The target is a four-helix bundle protein from the Patescibacteria group: MQSFKELIVWQRAMELVREVYKASAKLPNTEMYGLTNQMRRCAVSIPSNIAEGRKRGTQRDFTQFLRIADGSAAELETQILLACDLYQVKEFERSKELLSEVQKMLGAIIRTFSLQAASYKLPARKKQHA

Starting antibody Fv, with each chain numbered sequentially: VH: QVQLQESGPGLVKPSETLSLTCTVSGFGGSYIKYHWVRQAPGKGLEWLGVIDHSGNTNYNTPFTSRLTISVDTSKNQFSLKLSSVTAADTAVYYCARSRLNAMAHWGQGTLVTVSS VL: EIVLTQSPDFQSVTPKEKVTITCRASQSFEIDLHWYQQKPDQSPKLLIKHAVISVSGIPSRFSGSGSGTDFTLTINSLEAEDAATYYCQQSDGGLYTFGQGTKLEIK

Here is the predicted structure of the unmutated complex.
Amino acid sequence: MQSFKELIVWQRAMELVREVYKASAKLPNTEMYGLTNQMRRCAVSIPSNIAEGRKRGTQRDFTQFLRIADGSAAELETQILLACDLYQVKEFERSKELLSEVQKMLGAIIRTFSLQAASYKLPARKKQHA
Amino acid sequence: QVQLQESGPGLVKPSETLSLTCTVSGFGGSYIKYHWVRQAPGKGLEWLGVIDHSGNTNYNTPFTSRLTISVDTSKNQFSLKLSSVTAADTAVYYCARSRLNAMAHWGQGTLVTVSS
Amino acid sequence: EIVLTQSPDFQSVTPKEKVTITCRASQSFEIDLHWYQQKPDQSPKLLIKHAVISVSGIPSRFSGSGSGTDFTLTINSLEAEDAATYYCQQSDGGLYTFGQGTKLEIK
């Protein structure tokens, strides 16, 4: 299997982090340890969890870490919307675009691996709860 | 902003070397790659090979013994040489630029005919 | 090496109908699959990247779905200008492959 660095979703998530750092730098200095710090932590969490899931070596673990990354993406989305509402900044438009792309990629991969896991279980044993 | 243009001879004799150049508006960095793709008359797209700005290449398996792709960043060019051509190498040749493996920018294509 | 097999090879369709083109990969991969449109005597044009991401400037009637081995390009409410040949493309291990193409014609 290829390194996590070759995963398109990881590469796009890394670009998202760079854009969030750039855009969040435009928020007031009073947010340095508030919203700015939180947004940057959420953004970094996305590619970090993708990478960790890939290194765990099983499809089940990979899918679980992708779900954690997807959760962080939703949290970041909320924080971007809040920043735009509170401060009327336009610097997050590229971040929103990249975040939407990352979320679509994560959703497609998670859905496929969740369906594969459910299909594998049904023919071998009694039906199991998902 | 991104532009690619193929140039080179339109007619090549059998057994000789087909040589093409793609002039680019500038070489990109991370996750950017440059491709040669061809299309025989009435046929589908066939990927030939790829090069990055540092000169690292990969070639489609049937072409590994005949194909050389090179880059000259000082001239904003990358090139194709395909040796020992036959009539089967008659095609429209495209250069293309990919980002994250998606080829969003293509040259207009140049027809190369292999004939005596 | 991954082989991409498109279905159908050819389809004659009526304007305003929904069109579905499939691309099946011989081996599973995540979402590194892209869709192109090519009209006669023109260069290919990227429509959908990374299986599910619409390219800026492409009409919203074009959409992509799938991951793993089964991928779909959907044209919701076909327009006459959509008569063209469509290709899927992926990469694996630094090698790139195209599907054989699907030609759409208008009835």
């Amino acid at each position: 299997m290829q390194s996590f660095k070759e995963l398109i979703v990881w590469q796009r998530a890394m670009e998202l982090v760079r854009e969030v750092y750039k855009a969040s730098a435009k928020l007031p200095n009073t947010e340095m340890y508030g919203l700015t710090n939180q947004m940057r932590r959420c953004a970094v969490s996305i590619p970090s969890n993708i990478a960790e899931g890939r290194k765990r070596g099983t499809q089940r673990d990979f899918t679980q870490f992708l779900r954690i990354a997807d959760g962080s993406a939703a949290e970041l989305e909320t924080q971007i919307l809040l920043a735009c509402d509170l401060y009327q900044v336009k610097e997050f438009e590229r971040s929103k675009e990249l975040l939407s792309e990352v979320q679509k990629m994560l959703g497609a991969i998670i859905r496929t691996f969740s369906l594969q896991a459910a299909s594998y279980k049904l023919p071998a044993r009694k039906k199991q709860h998902a | 902003q991104v532009q690619l243009q193929e140039s080179g001879p339109g007619l090549v004799k059998p057994s000789e070397t087909l040589s093409l150049t793609c002039t680019v508006s500038g070489f990109g960095g991370s996750y950017i790659k440059y491709h040669w793709v061809r299309q025989a008359p009435g046929k589908g797209l066939e990927w030939l090979g790829v090069i990055d700005h540092s000169g690292n290449t990969n070639y489609n398996t049937p072409f590994t013994s005949r194909l050389t792709i090179s880059v000259d960043t000082s001239k904003n060019q990358f090139s194709l040489k395909l040796s020992s051509v036959t009539a089967a190498d008659t095609a429209v040749y495209y250069c293309a630029r990919s980002r994250l493996n998606a080829m969003a920018h293509w040259g207009q294509g140049t027809l190369v005919t292999v004939s005596s | 090496e991954i082989v991409l097999t498109q279905s159908p090879d050819f389809q004659s369709v009526t304007p305003k109908e929904k069109v579905t083109i499939t691309c099946r990969a011989s081996q599973s991969f995540e979402i590194d699959l892209h869709w192109y449109q090519q009209k006669p005597d023109q260069s290919p044009k990227l429509l959908i990247k990374h299986a599910v991401i619409s390219v800026s400037g492409i009409p919203s009637r074009f959409s992509g779905s799938g991951s793993g081995t089964d991928f779909t390009l959907t044209i919701n409410s076909l327009e006459a200008e959509d008569a063209a040949t469509y290709y899927c493309q992926q990469s694996d291990g630094g090698l790139y492959t195209f599907g054989q193409g699907t030609k759409l014609e208008i009835k």

All structures and binding outcomes here are computed predictions, not measurements.

## Mutant 1

How does light-chain p.Ile31Val fare compared with the starting design?

It is predicted to fare better, and is carried forward. In CDR-L1, isoleucine rests against target Ile8, Met105 and Ile109; valine keeps the latter two. Contacts appear elsewhere, including light-chain Ser67 with target Ala108, so the smaller side chain may let the antibody settle more comfortably onto this hydrophobic patch.

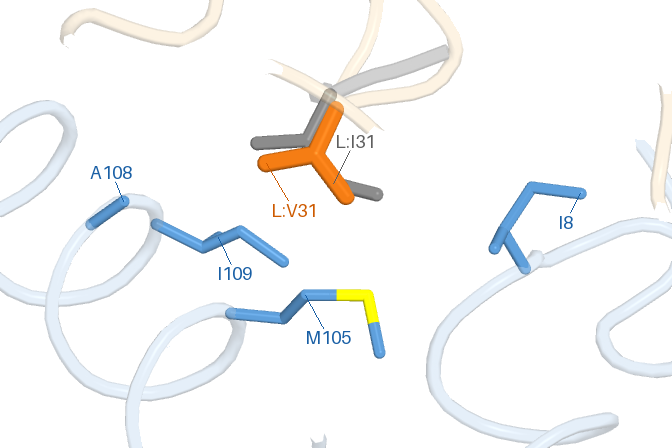
Light-chain p.Ile31Val, with the old side chain gray, the new one orange, and target Ile8, Met105, Ala108 and Ile109 blue. Each close-up shows one of several predicted models, with close polar atoms joined by dashes; the text counts only contacts that most of the models share.

## Mutant 2

Is heavy-chain p.Arg99Asp likely to hurt the interaction?

No, it is predicted to help, and it is kept. This CDR-H3 arginine forms a salt bridge with target Glu15 but lies near target Arg12 and Arg94, which share its charge. Aspartate pairs with Arg12 while sitting near the like-charged Glu15, apparently the better trade.

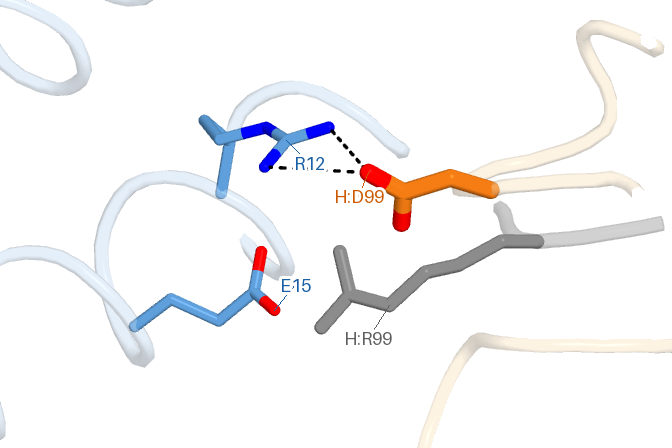
Heavy-chain p.Arg99Asp beside target Arg12 and Glu15.

## Mutant 3

Would heavy-chain p.Asp99Met bind less well than the best design so far?

Yes, far less well by prediction, so aspartate stays. Methionine loses the salt bridge and only grazes target Arg12 and Glu15. Relieving the repulsion from Glu15 seems poor compensation for losing the attraction to Arg12.

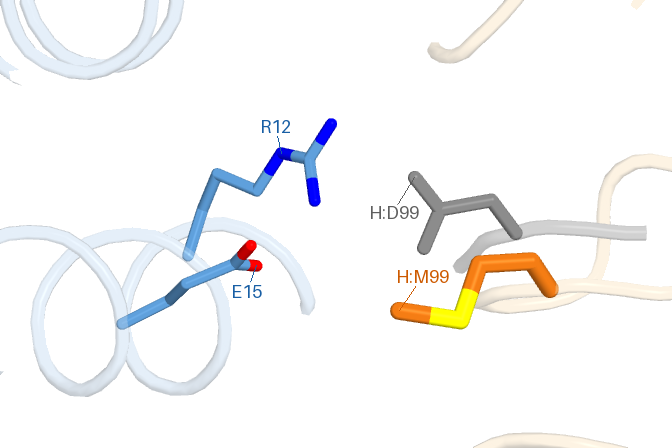
Heavy-chain p.Asp99Met beside target Arg12 and Glu15.

## Mutant 4

Does binding survive heavy-chain p.Leu100Met together with light-chain p.Glu30Leu and p.Ile53Val?

Yes, predicted binding is about the same, and the swaps are not adopted. In CDR-H3, methionine adds target Ile8 to leucine's contacts with Gln11 and Arg12. In CDR-L1, Leu30 trades target Leu7 and a salt bridge to Arg54 for Phe62 and Phe113. In CDR-L2, Val53 retains target Glu101 but loses Lys104. Gains and losses may cancel, but they cannot be separated here.

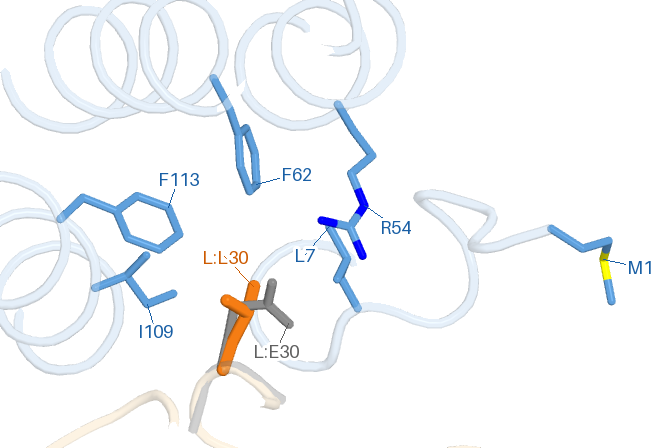
Light-chain p.Glu30Leu near target Leu7, Arg54, Phe62, Ile109 and Phe113.

## Mutant 5

What happens to binding with light-chain p.Val52Ala?

Predicted binding weakens, so valine stays. From CDR-L2, valine leans on target Lys104 and Ala108, whereas alanine makes no lasting contact. A lone methyl group is probably too short to reach that helix.

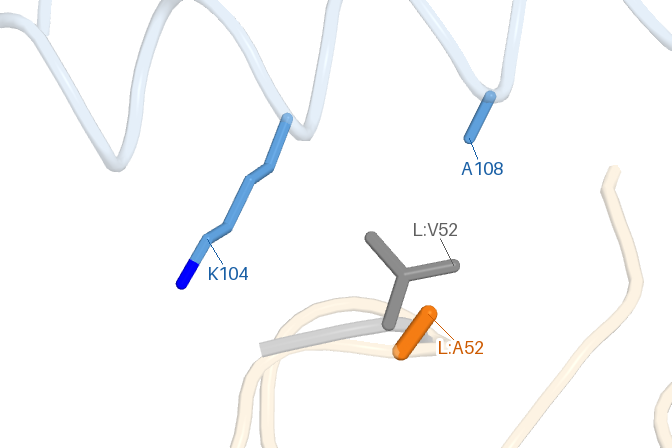
Light-chain p.Val52Ala beside target Lys104 and Ala108.

## Mutant 6

Is heavy-chain p.Leu100Ala a help, a hindrance or neither?

It is a predicted hindrance, and is dropped. Leucine lies against target Gln11 and Arg12, while alanine touches only Ile8; heavy-chain Tyr31 also loses target Glu15. Long polar side chains offer carbon-rich stems to pack against, and alanine likely lacks the bulk to cover them.

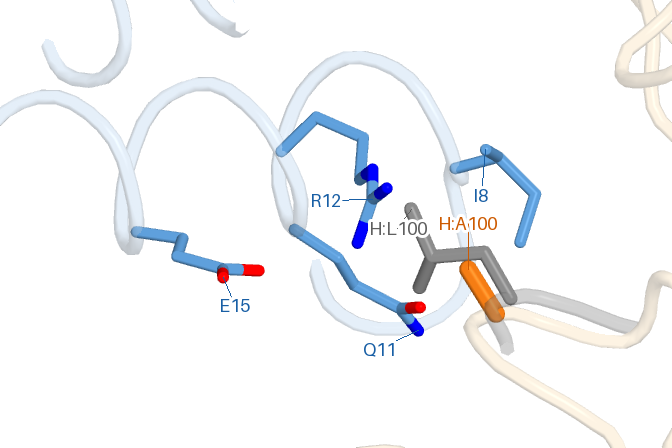
Heavy-chain p.Leu100Ala with target Ile8, Gln11, Arg12 and Glu15.

## Mutant 7

How does the combination of light-chain p.His50Val, p.Ile53Asn and p.Asp92Glu fare against the best design so far?

It is predicted to fare far worse, and is set aside. Beforehand, His50 in CDR-L2 meets target Ile8 and Met105, Ile53 meets target Glu101 and Lys104, and Asp92 in CDR-L3 brushes target Gln2. The mutant cannot be placed reliably on the target, so its contacts are unknown. Disrupted CDR-L2 packing is plausible, but no single swap can be blamed.

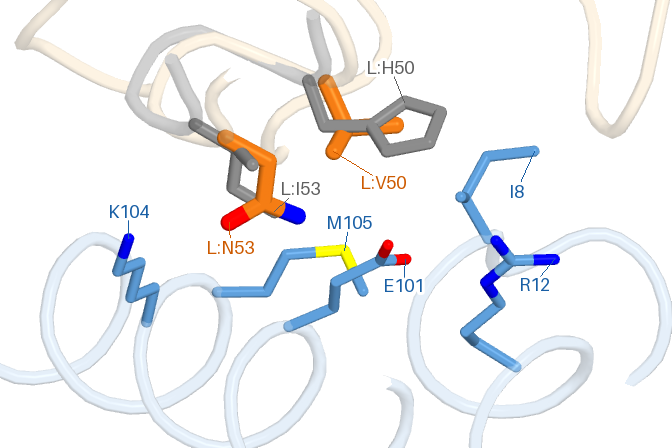
Light-chain p.His50Val and p.Ile53Asn with target Ile8, Arg12, Glu101, Lys104 and Met105.

## Mutant 8

Is light-chain p.His50Tyr likely to hurt the interaction?

Yes, it is predicted to hurt, so histidine remains. Both rings contact target Ile8 and Met105, but with tyrosine, light-chain Val31 loses Ile8 and light-chain Ser67 loses its hydrogen bond to target Thr112. The larger ring may nudge the surrounding interface out of position.

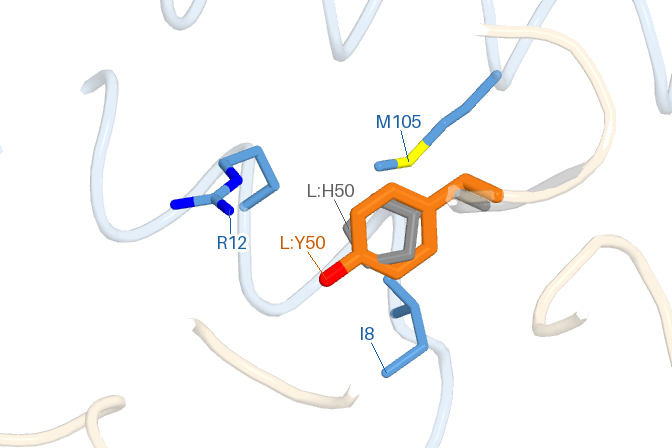
Light-chain p.His50Tyr near target Ile8, Arg12 and Met105.

## Mutant 9

Would a mutant with light-chain p.Phe29Leu, p.Glu30Leu and p.Asp92Thr bind less well than the best design so far?

No, it is predicted to bind better, and all three swaps are kept. Position 29 has no stable target contact with either residue, and position 92 still only skims target Gln2. Leu30 gives up target Leu7 and the Arg54 salt bridge, keeps Ile109 and gains Phe113. A nonpolar side chain plausibly suits that surface, although p.Glu30Leu is never tested alone and also appears in the neutral mutant 4.

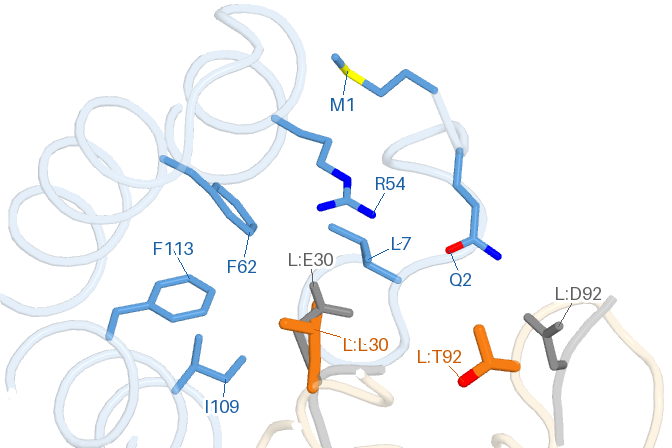
Light-chain p.Glu30Leu and p.Asp92Thr with target Gln2, Leu7, Arg54, Ile109 and Phe113.

## Mutant 10

Does binding stay intact with heavy-chain p.Ile32Val plus light-chain p.Val31Ile and p.Gly93Asn?

No, modelled binding weakens, and none is kept. Heavy-chain position 32, in CDR-H1, has no steady contact either way, while Asn93 in CDR-L3 loses glycine's faint touch on target Gln2. Ile31 meets the same residues as valine, but light-chain Ser67 stops packing against target Ala108. This fits the preference for valine in mutant 1, though the other swaps may contribute.

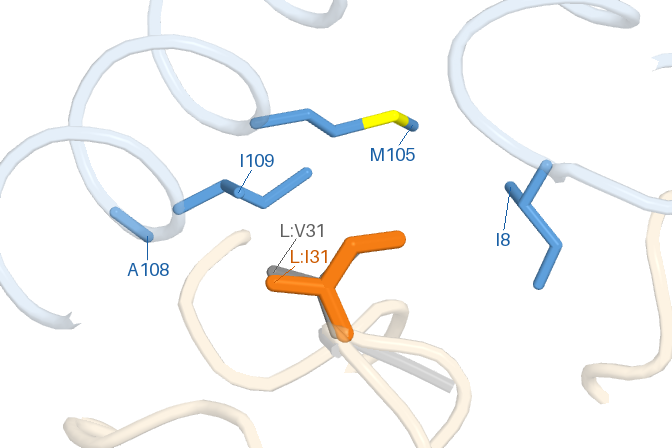
Light-chain p.Val31Ile with target Ile8, Met105, Ala108 and Ile109.

## Mutant 11

What happens to binding with heavy-chain p.Ser30Leu?

Predicted binding is roughly unchanged, and serine stays. Neither residue at this CDR-H1 position engages the target consistently, so the added hydrophobic bulk probably has nothing to rest on.

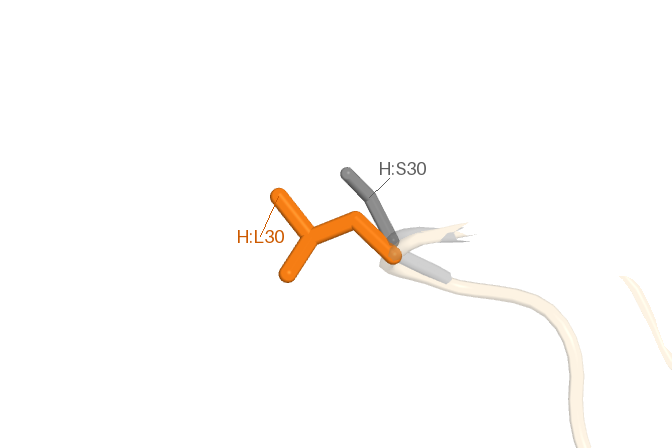
Heavy-chain p.Ser30Leu, with no target residue near enough to draw.

## Mutant 12

Is light-chain p.Leu30Asp a help, a hindrance or neither?

It is a hindrance by prediction, so leucine stays. Leucine nestles against target Ile109 and Phe113, whereas aspartate scarcely reaches Leu7 and Ile109. Short and charged, it seems to sacrifice hydrophobic packing without recovering glutamate's earlier salt bridge.

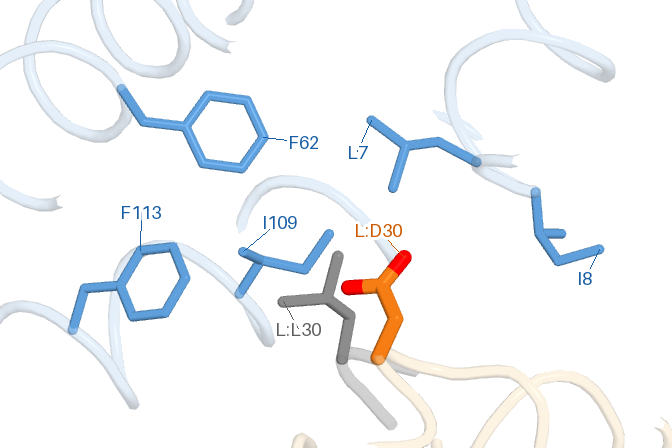
Light-chain p.Leu30Asp near target Leu7, Ile8, Phe62, Ile109 and Phe113.

## Mutant 13

How does light-chain p.Val52Ala fare now that the best design so far carries the swaps of mutant 9?

It is predicted to fare worse, and valine is retained. As in mutant 5, alanine loses target Lys104 and Ala108, suggesting that this packing matters in both backgrounds.

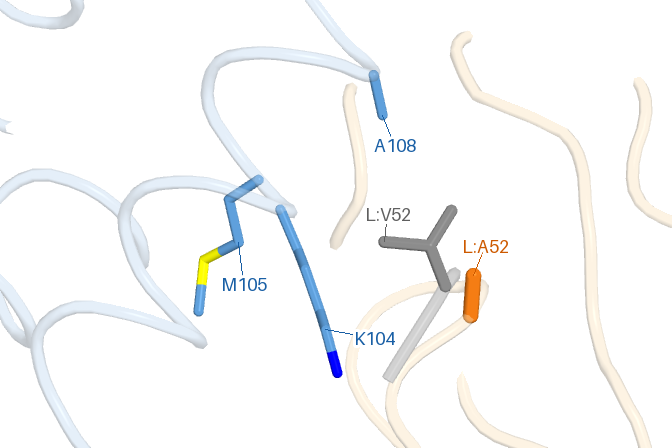
Light-chain p.Val52Ala beside target Lys104, Met105 and Ala108.

## Mutant 14

Is light-chain p.Ile53Leu likely to hurt the interaction?

Yes, it is predicted to hurt, so isoleucine stays. Leucine keeps target Glu101 and Lys104 and even adds Met105, so the contacts do not explain the loss. Branching close to the backbone, as in isoleucine, may simply fit better.

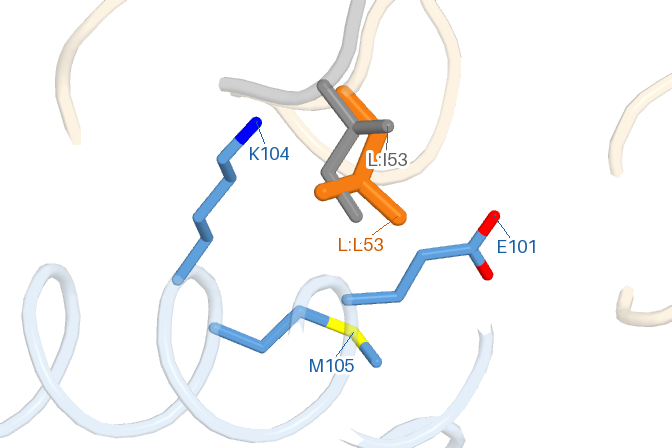
Light-chain p.Ile53Leu beside target Glu101, Lys104 and Met105.

## What the target favors

The best design overall is mutant 9, predicted to bind far better than the start. It carries heavy-chain p.Arg99Asp and light-chain p.Phe29Leu, p.Glu30Leu, p.Ile31Val and p.Asp92Thr.

Its sequence: VH: QVQLQESGPGLVKPSETLSLTCTVSGFGGSYIKYHWVRQAPGKGLEWLGVIDHSGNTNYNTPFTSRLTISVDTSKNQFSLKLSSVTAADTAVYYCARSDLNAMAHWGQGTLVTVSS VL: EIVLTQSPDFQSVTPKEKVTITCRASQSLLVDLHWYQQKPDQSPKLLIKHAVISVSGIPSRFSGSGSGTDFTLTINSLEAEDAATYYCQQSTGGLYTFGQGTKLEIK

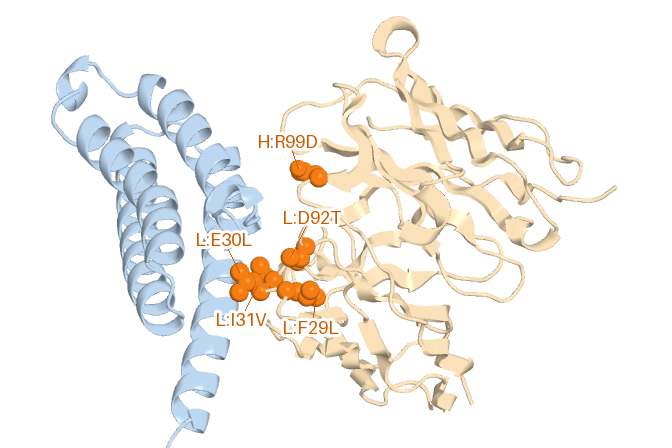
The final complex, with the target pale blue, the antibody pale orange and side chains that differ from the start as orange spheres.

Along the target helix bearing Gln11, Arg12 and Glu15, the predictions favor aspartate at heavy-chain 99 to pair with Arg12, and a sizeable nonpolar residue such as leucine at heavy-chain 100. Heavy-chain Tyr31 packs alongside them.

Across target Ile8 and the stretch from Glu101 to Phe113, they favor closely fitted, mostly nonpolar light-chain residues: Val31, His50, Val52, Ile53 and probably Leu30. Light-chain Ser67, in the framework, adds hydrogen bonds to target Thr112 and the Ala108 backbone.

They argue against arginine or methionine at heavy-chain 99, alanine at heavy-chain 100 or light-chain 52, and aspartate at light-chain 30. Size and shape appear to matter as much as hydrophobicity, since light-chain Ile31, Tyr50 and Leu53 all touch the target yet lower predicted binding.